Scientist: What is the target, and where does the binder meet it?

Colleague: It is a Streptomyces winged helix-turn-helix transcriptional regulator, possibly just one domain of it. Our binder, a nanobody, meets a patch of strands and loops beside the end of a helix. Every structure and outcome here is predicted, and none rests on a binding measurement.

Scientist: The target sequence is MIRMDVAQPPWRRIAAALEQRIADGTYASGSRLPGTVPLSVEFGVAPSTVAKAVQDLKRRGLVTASPGWGTFVV

The starting nanobody, numbered sequentially along its chain, is QVQLQESGGGLVQAGGSLRLSCAASGRTFSIILMGWYRQAPGKERELVATISSGGGIKYADSVRGRFTIARDNAKNTVYLQMNSLNPEDTAVYYCNAKRINRERLRLDEYWGQGTQVTVSS

Predicted complex (target, then binder):
């Protein structure tokens, strides 16, 4: 499906991309998500922008955090 | 290893209530997510509710406002209070737990055997 893109906050674009990777199996269930720094480099944004995207995924139940050990795909 | 034991299923009339319990044993201190899934005949298993070790709760839209998940940390037990039941809630309900495997940096997943809930009209 081709979608007409409108201007969005960068964190929404990143959250959508990560969600797609979870959905298509690029990030397998139970696997560890890449850290905030590697993702910020990949997307060309501040780490805080990636953190906001990941926080959205957490709120939606797609990932879960283990302090000190990382964020994992549910 | 983690073992999960469900209880509390049964037959109930529409509009009624049931309370499911899931007791976890084994290496429970590394469990970071527990919850309930259900599977009706001929359908895919679906999420019902989860509760994280940090207290975060998520519900499926179909049960929001009718079901409540709660955790008793002292007993390593999660509960699902199911109110205003309707025939579409009929399913086998499975307890699920996810434990952090620090050696592999993965979540290990555990399932109970399931408990039948049948809601008659």
């Amino acid at each position: 499906m081709i979608r007409m893109d409108v201007a969005q906050p960068p964190w929404r674009r990143i959250a959508a991309a990560l969600e797609q990777r979870i959905a298509d199996g690029t990030y397998a269930s139970g696997s560890r998500l890449p850290g905030t720094v590697p993702l910020s480099v990949e997307f060309g944004v501040a780490p805080s922008t990636v953190a906001k995207a990941v926080q959205d995924l957490k709120r939606r139940g797609l990932v879960t955090a283990s302090p000190g050990w990382g964020t994992f795909v549910v | 290893q983690v073992q999960l034991q469900e209880s509390g299923g049964g037959l109930v009339q529409a509009g009624g209530s049931l309370r499911l319990s899931c007791a976890a044993s084994g290496r429970t201190f590394s469990i970071i997510l527990m919850g309930w899934y259900r599977q009706a005949p001929g359908k895919e298993r679906e999420l019902v509710a989860t509760i994280s070790s940090g207290g975060g709760i998520k519900y499926a839209d179909s049960v929001r406002g009718r079901f409540t998940i709660a955790r008793d940390n002292a007993k390593n037990t999660v509960y699902l209070q199911m109110n205003s039941l309707n025939p579409e809630d009929t399913a086998v309900y499975y307890c699920n737990a996810k434990r952090i495997n620090r050696e592999r940096l993965r979540l290990d997943e555990y399932w109970g055997q399931g408990t039948q809930v049948t809601v008659s009209s």

How do they fit together?

Colleague: The binder's CDR3 does most of the touching. K98 lies against the target's V74, I100 against W69 and F72, R102 against W69, and L105 against R32 and W69. R106 hydrogen-bonds to the backbone of S29, while L107 makes a backbone-to-backbone hydrogen bond with G30 and rests on F72. In CDR1, L33 meets V74, and in CDR2, K58 hydrogen-bonds to the backbone of R60.

Scientist: With that as the reference, the best design so far, what does R102Q/R106T do in CDR3?

Colleague: Computed binding goes down. Binder Q102 still meets the target's W69, but T106 only grazes G30 and F72, and the pose shifts. Threonine is probably too short to keep the hydrogen bond to S29, though the two mutations can't be separated.

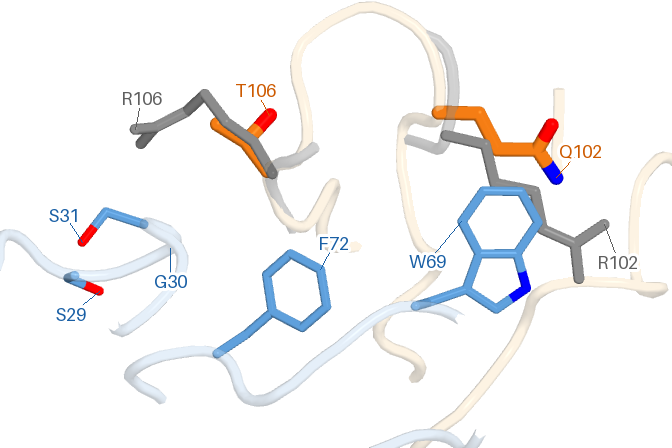
R102Q/R106T near target S29, G30, W69 and F72, with old side chains gray, new ones orange and target residues blue. Only one of the repeated predictions is pictured each time, with dashes for its possible hydrogen bonds; a bond that most other predictions lack is treated as absent in the text.

Scientist: And L33G/R102P/L105M/L107K, across CDR1 and CDR3?

Colleague: Predicted affinity decreases sharply, and no reliable pose emerges. Glycine removes the side chain that met the target's V74, proline constrains CDR3, and lysine brings a charge toward F72. Any of these could contribute.

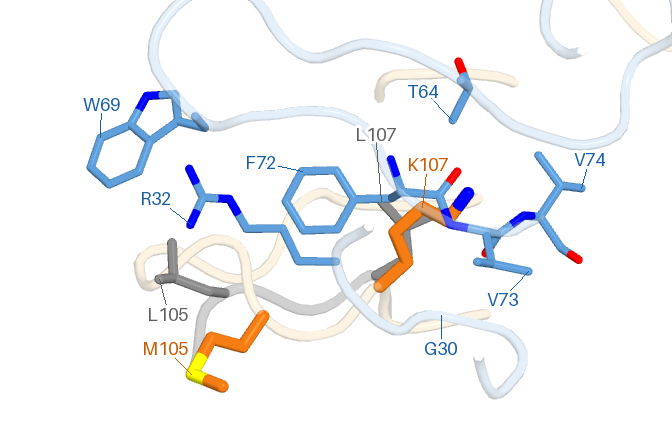
L105M and L107K overlaid on the reference pose, near target R32, W69 and F72.

Scientist: What about L105V/L107I?

Colleague: That is a much poorer predicted binder, with no dependable placement. Both residues stay hydrophobic but now branch next to the backbone, which may spoil the fit against the target's W69 and F72.

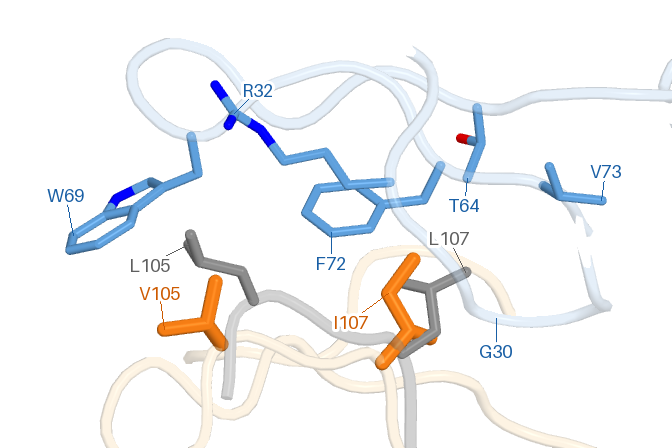
L105V/L107I overlaid on the reference pose, near target G30, R32, W69 and F72.

Scientist: How does L33I/L107F fare?

Colleague: It is computed to be strongly unfavorable, leaving the pose uncertain. Phenylalanine may be too bulky where leucine fits between the target's G30 and F72, although isoleucine could also disturb the V74 contact.

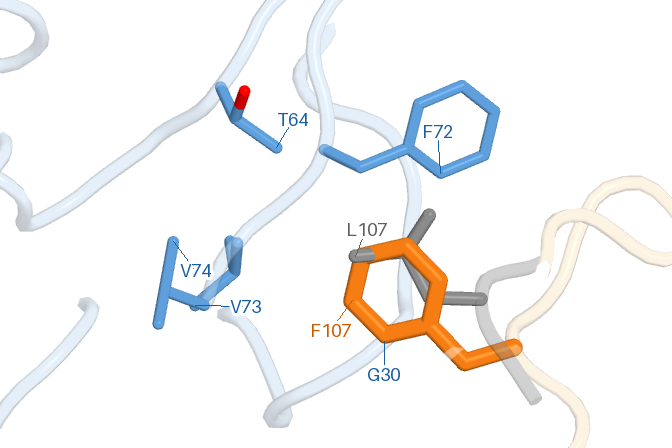
L107F near target G30, T64, F72 and V74.

Scientist: And L33P/R102K?

Colleague: Predicted affinity is about unchanged. Binder P33 keeps the target's V74 and adds T64, and K102 stays on W69. Elsewhere, binder I32 and T50 gain packing on T64 and V74, while K58 picks up L62 but loses its hydrogen bond to R60. The gains and loss may cancel, and the reference stays.

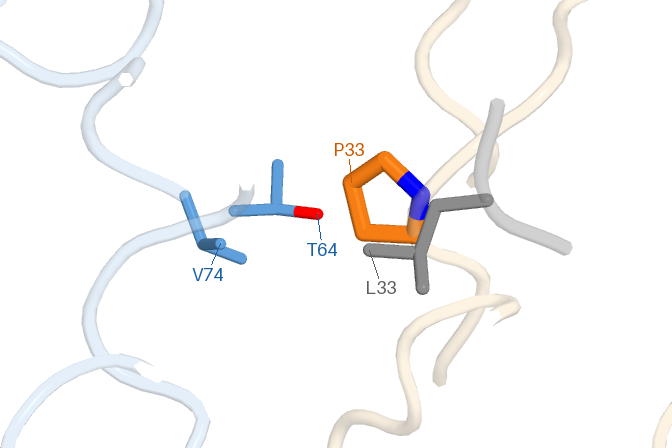
L33P beside target T64 and V74.

Scientist: What happens with I32V/I100M, in CDR1 and CDR3?

Colleague: Computed binding goes up, making this the new reference. Binder M100 keeps the target's W69 and F72 and also reaches S66, plausibly because methionine is longer and more flexible. V32 only brushes T64, A65 and S66, and K58 loses its hydrogen bond. The extra packing may explain the gain, but neither mutation is isolated.

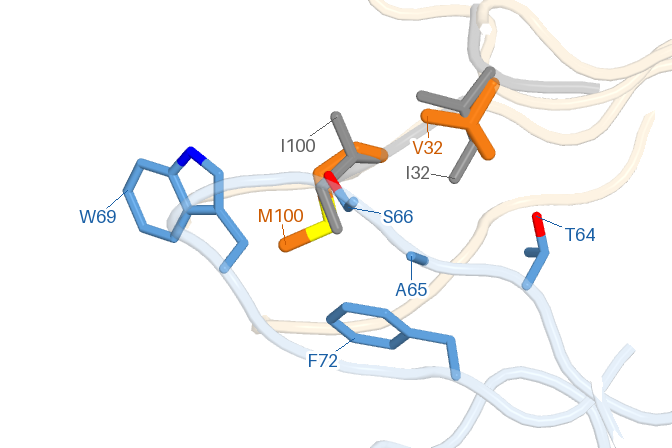
I32V/I100M near target T64, S66, W69 and F72.

Scientist: Next is G56S/R102K, in CDR2 and CDR3.

Colleague: Computed binding holds about level, so neither is kept. Binder position 56 has no lasting target contact either way. Lysine at 102 lies on the target's W69 as arginine did, both offering a long chain to the ring.

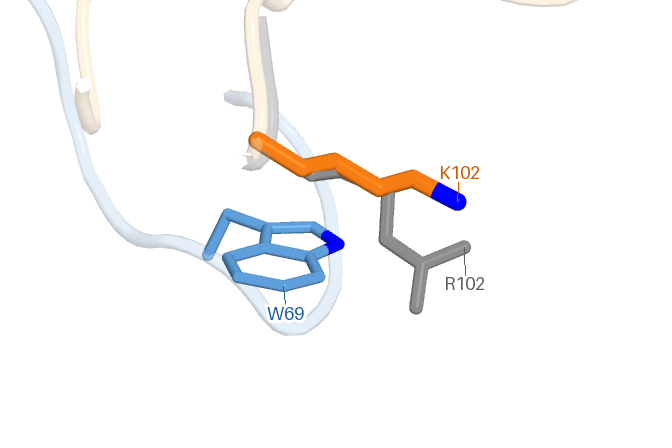
R102K beside target W69.

Scientist: And V32L/L105V?

Colleague: The pair is predicted to diminish binding greatly. Binder L32 now packs against the target's T64 and S66, and V105 adds F72 to its W69 contact, but the pose shifts. Those contacts don't explain the drop, and they show that touching more need not mean fitting better.

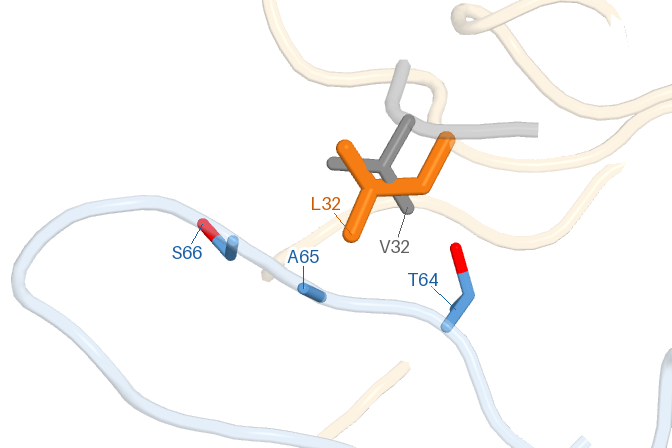
V32L near target T64, A65 and S66.

Scientist: What does L105S/R106I give?

Colleague: A far poorer predicted binder, without a trustworthy pose. Serine offers little surface to the target's W69, and isoleucine's side chain cannot hydrogen-bond to S29, so two neighboring contacts may fail together.

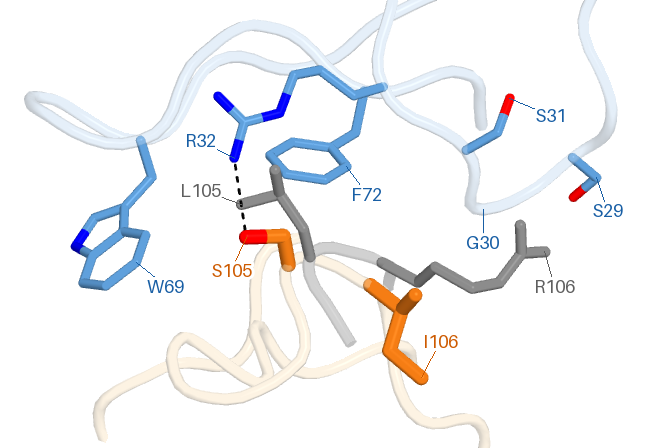
L105S/R106I near target S29, R32, W69 and F72.

Scientist: And two prolines, R102P/L105P?

Colleague: Computed binding goes down steeply, and the placement is unresolved. Both original side chains lay on the target's W69. Prolines shorten that reach and restrict the backbone, which could reshape CDR3.

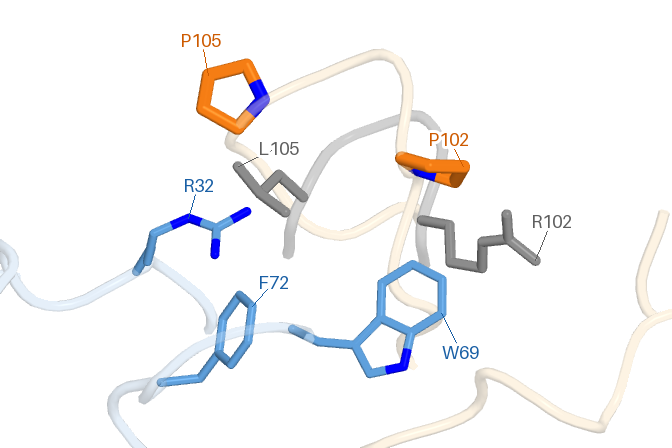
R102P/L105P near target R32, W69 and F72.

Scientist: How about L33R/K58R/R106Y/L107F, touching all three CDRs?

Colleague: This is computed to be very unfavorable, with no credible pose. Arginine at 33 puts a charge by the target's hydrophobic V74, and two rings replace the residues bonded to S29 and G30. The effect of K58R, beside R60, can't be read separately.

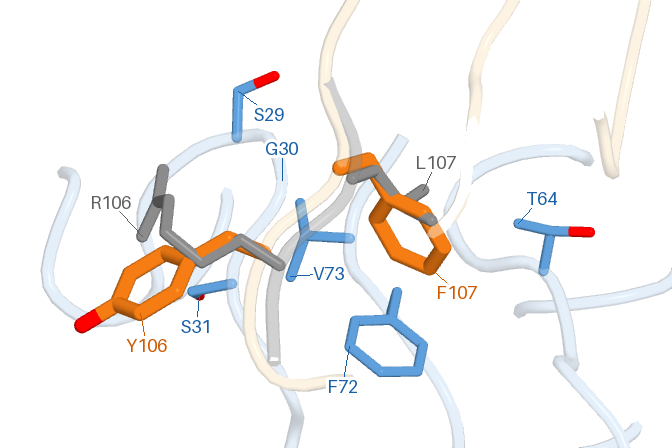
R106Y and L107F overlaid on the reference pose, near target S29, G30 and F72.

Scientist: And L33W/M100Y/R102Q/L107G?

Colleague: Predicted affinity decreases a great deal, and the nanobody finds no settled position. Large rings at 33 and 100 may crowd the target's V74 and F72, while glycine at 107 gives up side-chain packing altogether.

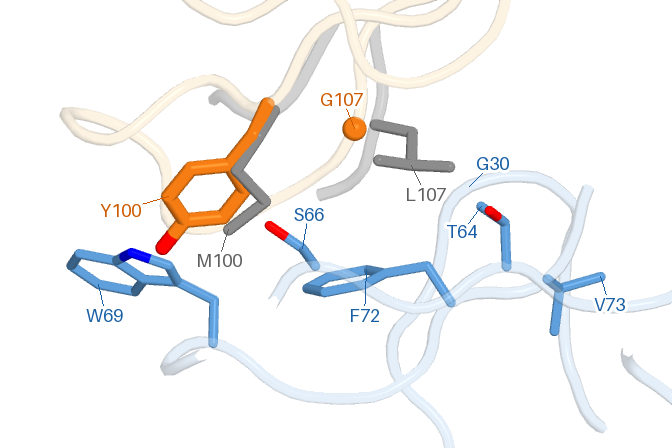
M100Y and L107G overlaid on the reference pose, near target G30, S66, W69 and F72.

Scientist: What about K98W/R102K in CDR3?

Colleague: It is predicted to boost binding and becomes the reference. Binder W98 meets the target's V74 as lysine did, but with a broad, uncharged ring that should suit valine better. K102 stays on W69, L33 gains T64, and L107 loses its packing on G30. R102K appeared in two neutral trials, so tryptophan is the likelier cause, though it is never tested alone.

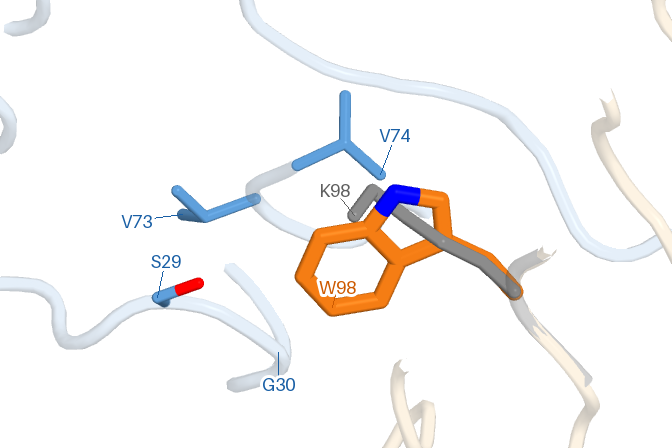
K98W near target V73 and V74.

Scientist: Then K58R/K102Y/L105D/E109K, in CDR2 and CDR3?

Colleague: Predicted affinity increases, and all four carry forward into the reference. Binder D105 trades leucine's packing for a salt bridge with the target's R32. R58 restores the hydrogen bond to the R60 backbone, Y102 sets an aromatic ring against W69, and M100 packs on S66. K109 makes no consistent contact. The new polar bonds are plausible contributors, but the credit can't be divided.

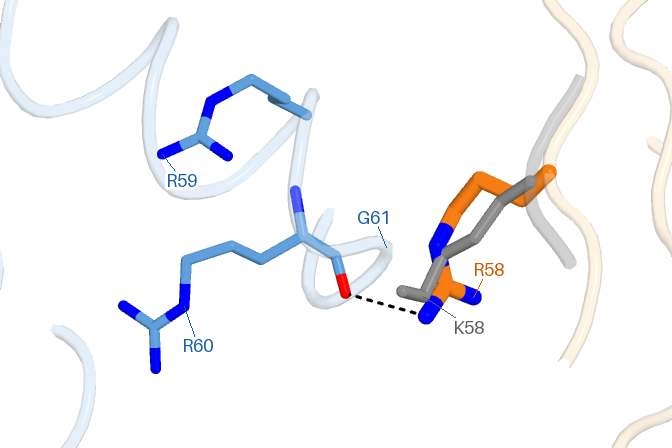
K58R beside target R59, R60 and G61.

Scientist: What follows from M100T/L107A?

Colleague: Computed binding goes far down, and no convincing pose remains. Both original side chains covered the target's F72, with methionine also reaching S66. Shorter replacements probably leave that ring poorly covered.

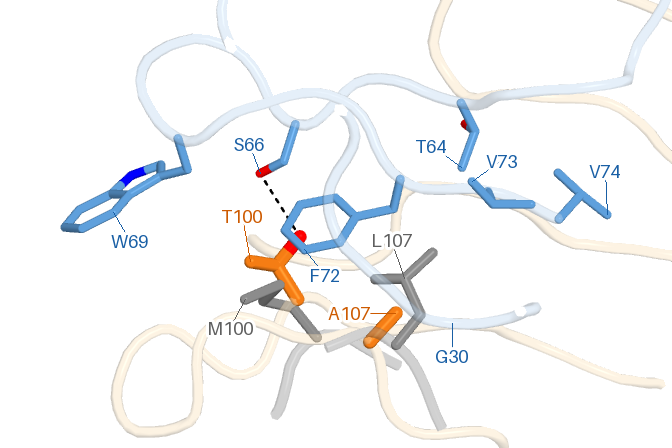
M100T/L107A near target G30, S66 and F72.

Scientist: And V32M/D105Y?

Colleague: That variant is a much poorer predicted binder, its pose undetermined. Tyrosine cannot form aspartate's salt bridge with the target's R32, and methionine may be too long where valine sat against S66.

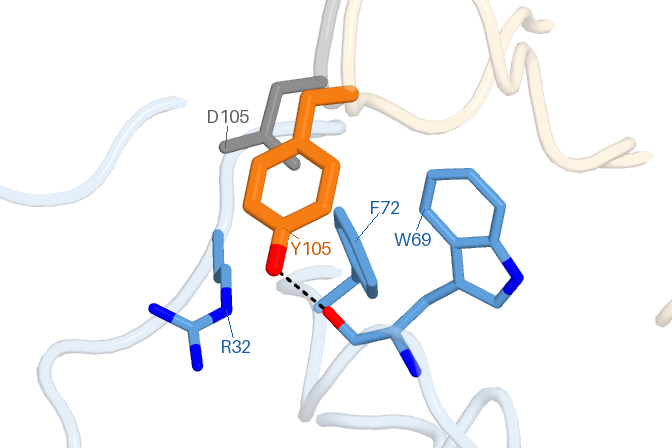
D105Y near target R32, W69 and F72.

Scientist: Which design is best overall?

Colleague: The one carrying I32V/K58R/K98W/I100M/R102Y/L105D/E109K. It is a far better predicted binder than the start, and its interface is modelled with confidence.

Its sequence is QVQLQESGGGLVQAGGSLRLSCAASGRTFSIVLMGWYRQAPGKERELVATISSGGGIRYADSVRGRFTIARDNAKNTVYLQMNSLNPEDTAVYYCNAWRMNYERDRLDKYWGQGTQVTVSS

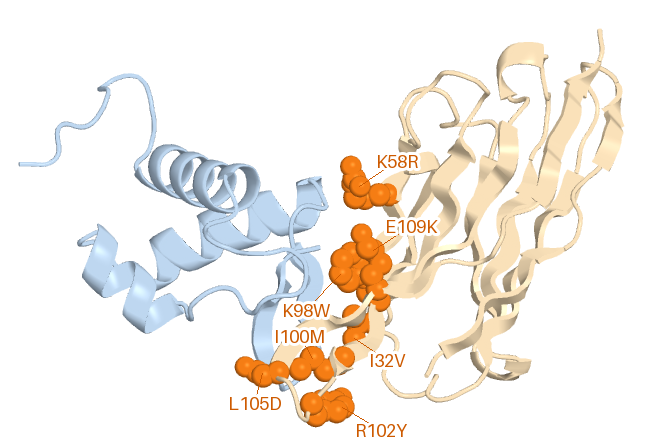
The whole final complex, with the target pale blue, the binder pale orange and side chains that differ from the start as orange spheres.

Scientist: So what does this target want from a binder?

Colleague: The predictions favor hydrophobic cover for the target's W69, F72 and V74. On the binder, that means methionine at 100 and leucine at 107 over F72, tryptophan at 98 and leucine at 33 on V74, and tyrosine at 102 on W69, where arginine or lysine also fits. A compact valine at 32 suits S66.

They also favor polar partners around that patch: aspartate at 105 for the target's R32, arginines at 58 and 106 for the backbones of R60 and S29, and the backbone bond from 107 to G30.

They disfavor replacing binder L107 or R106, shortening M100, lengthening V32, and putting prolines at 102 and 105. Every variant that changed L107 lost a reliable pose, even with a similar side chain. Since mutations always came in groups, these preferences are inferences from combinations.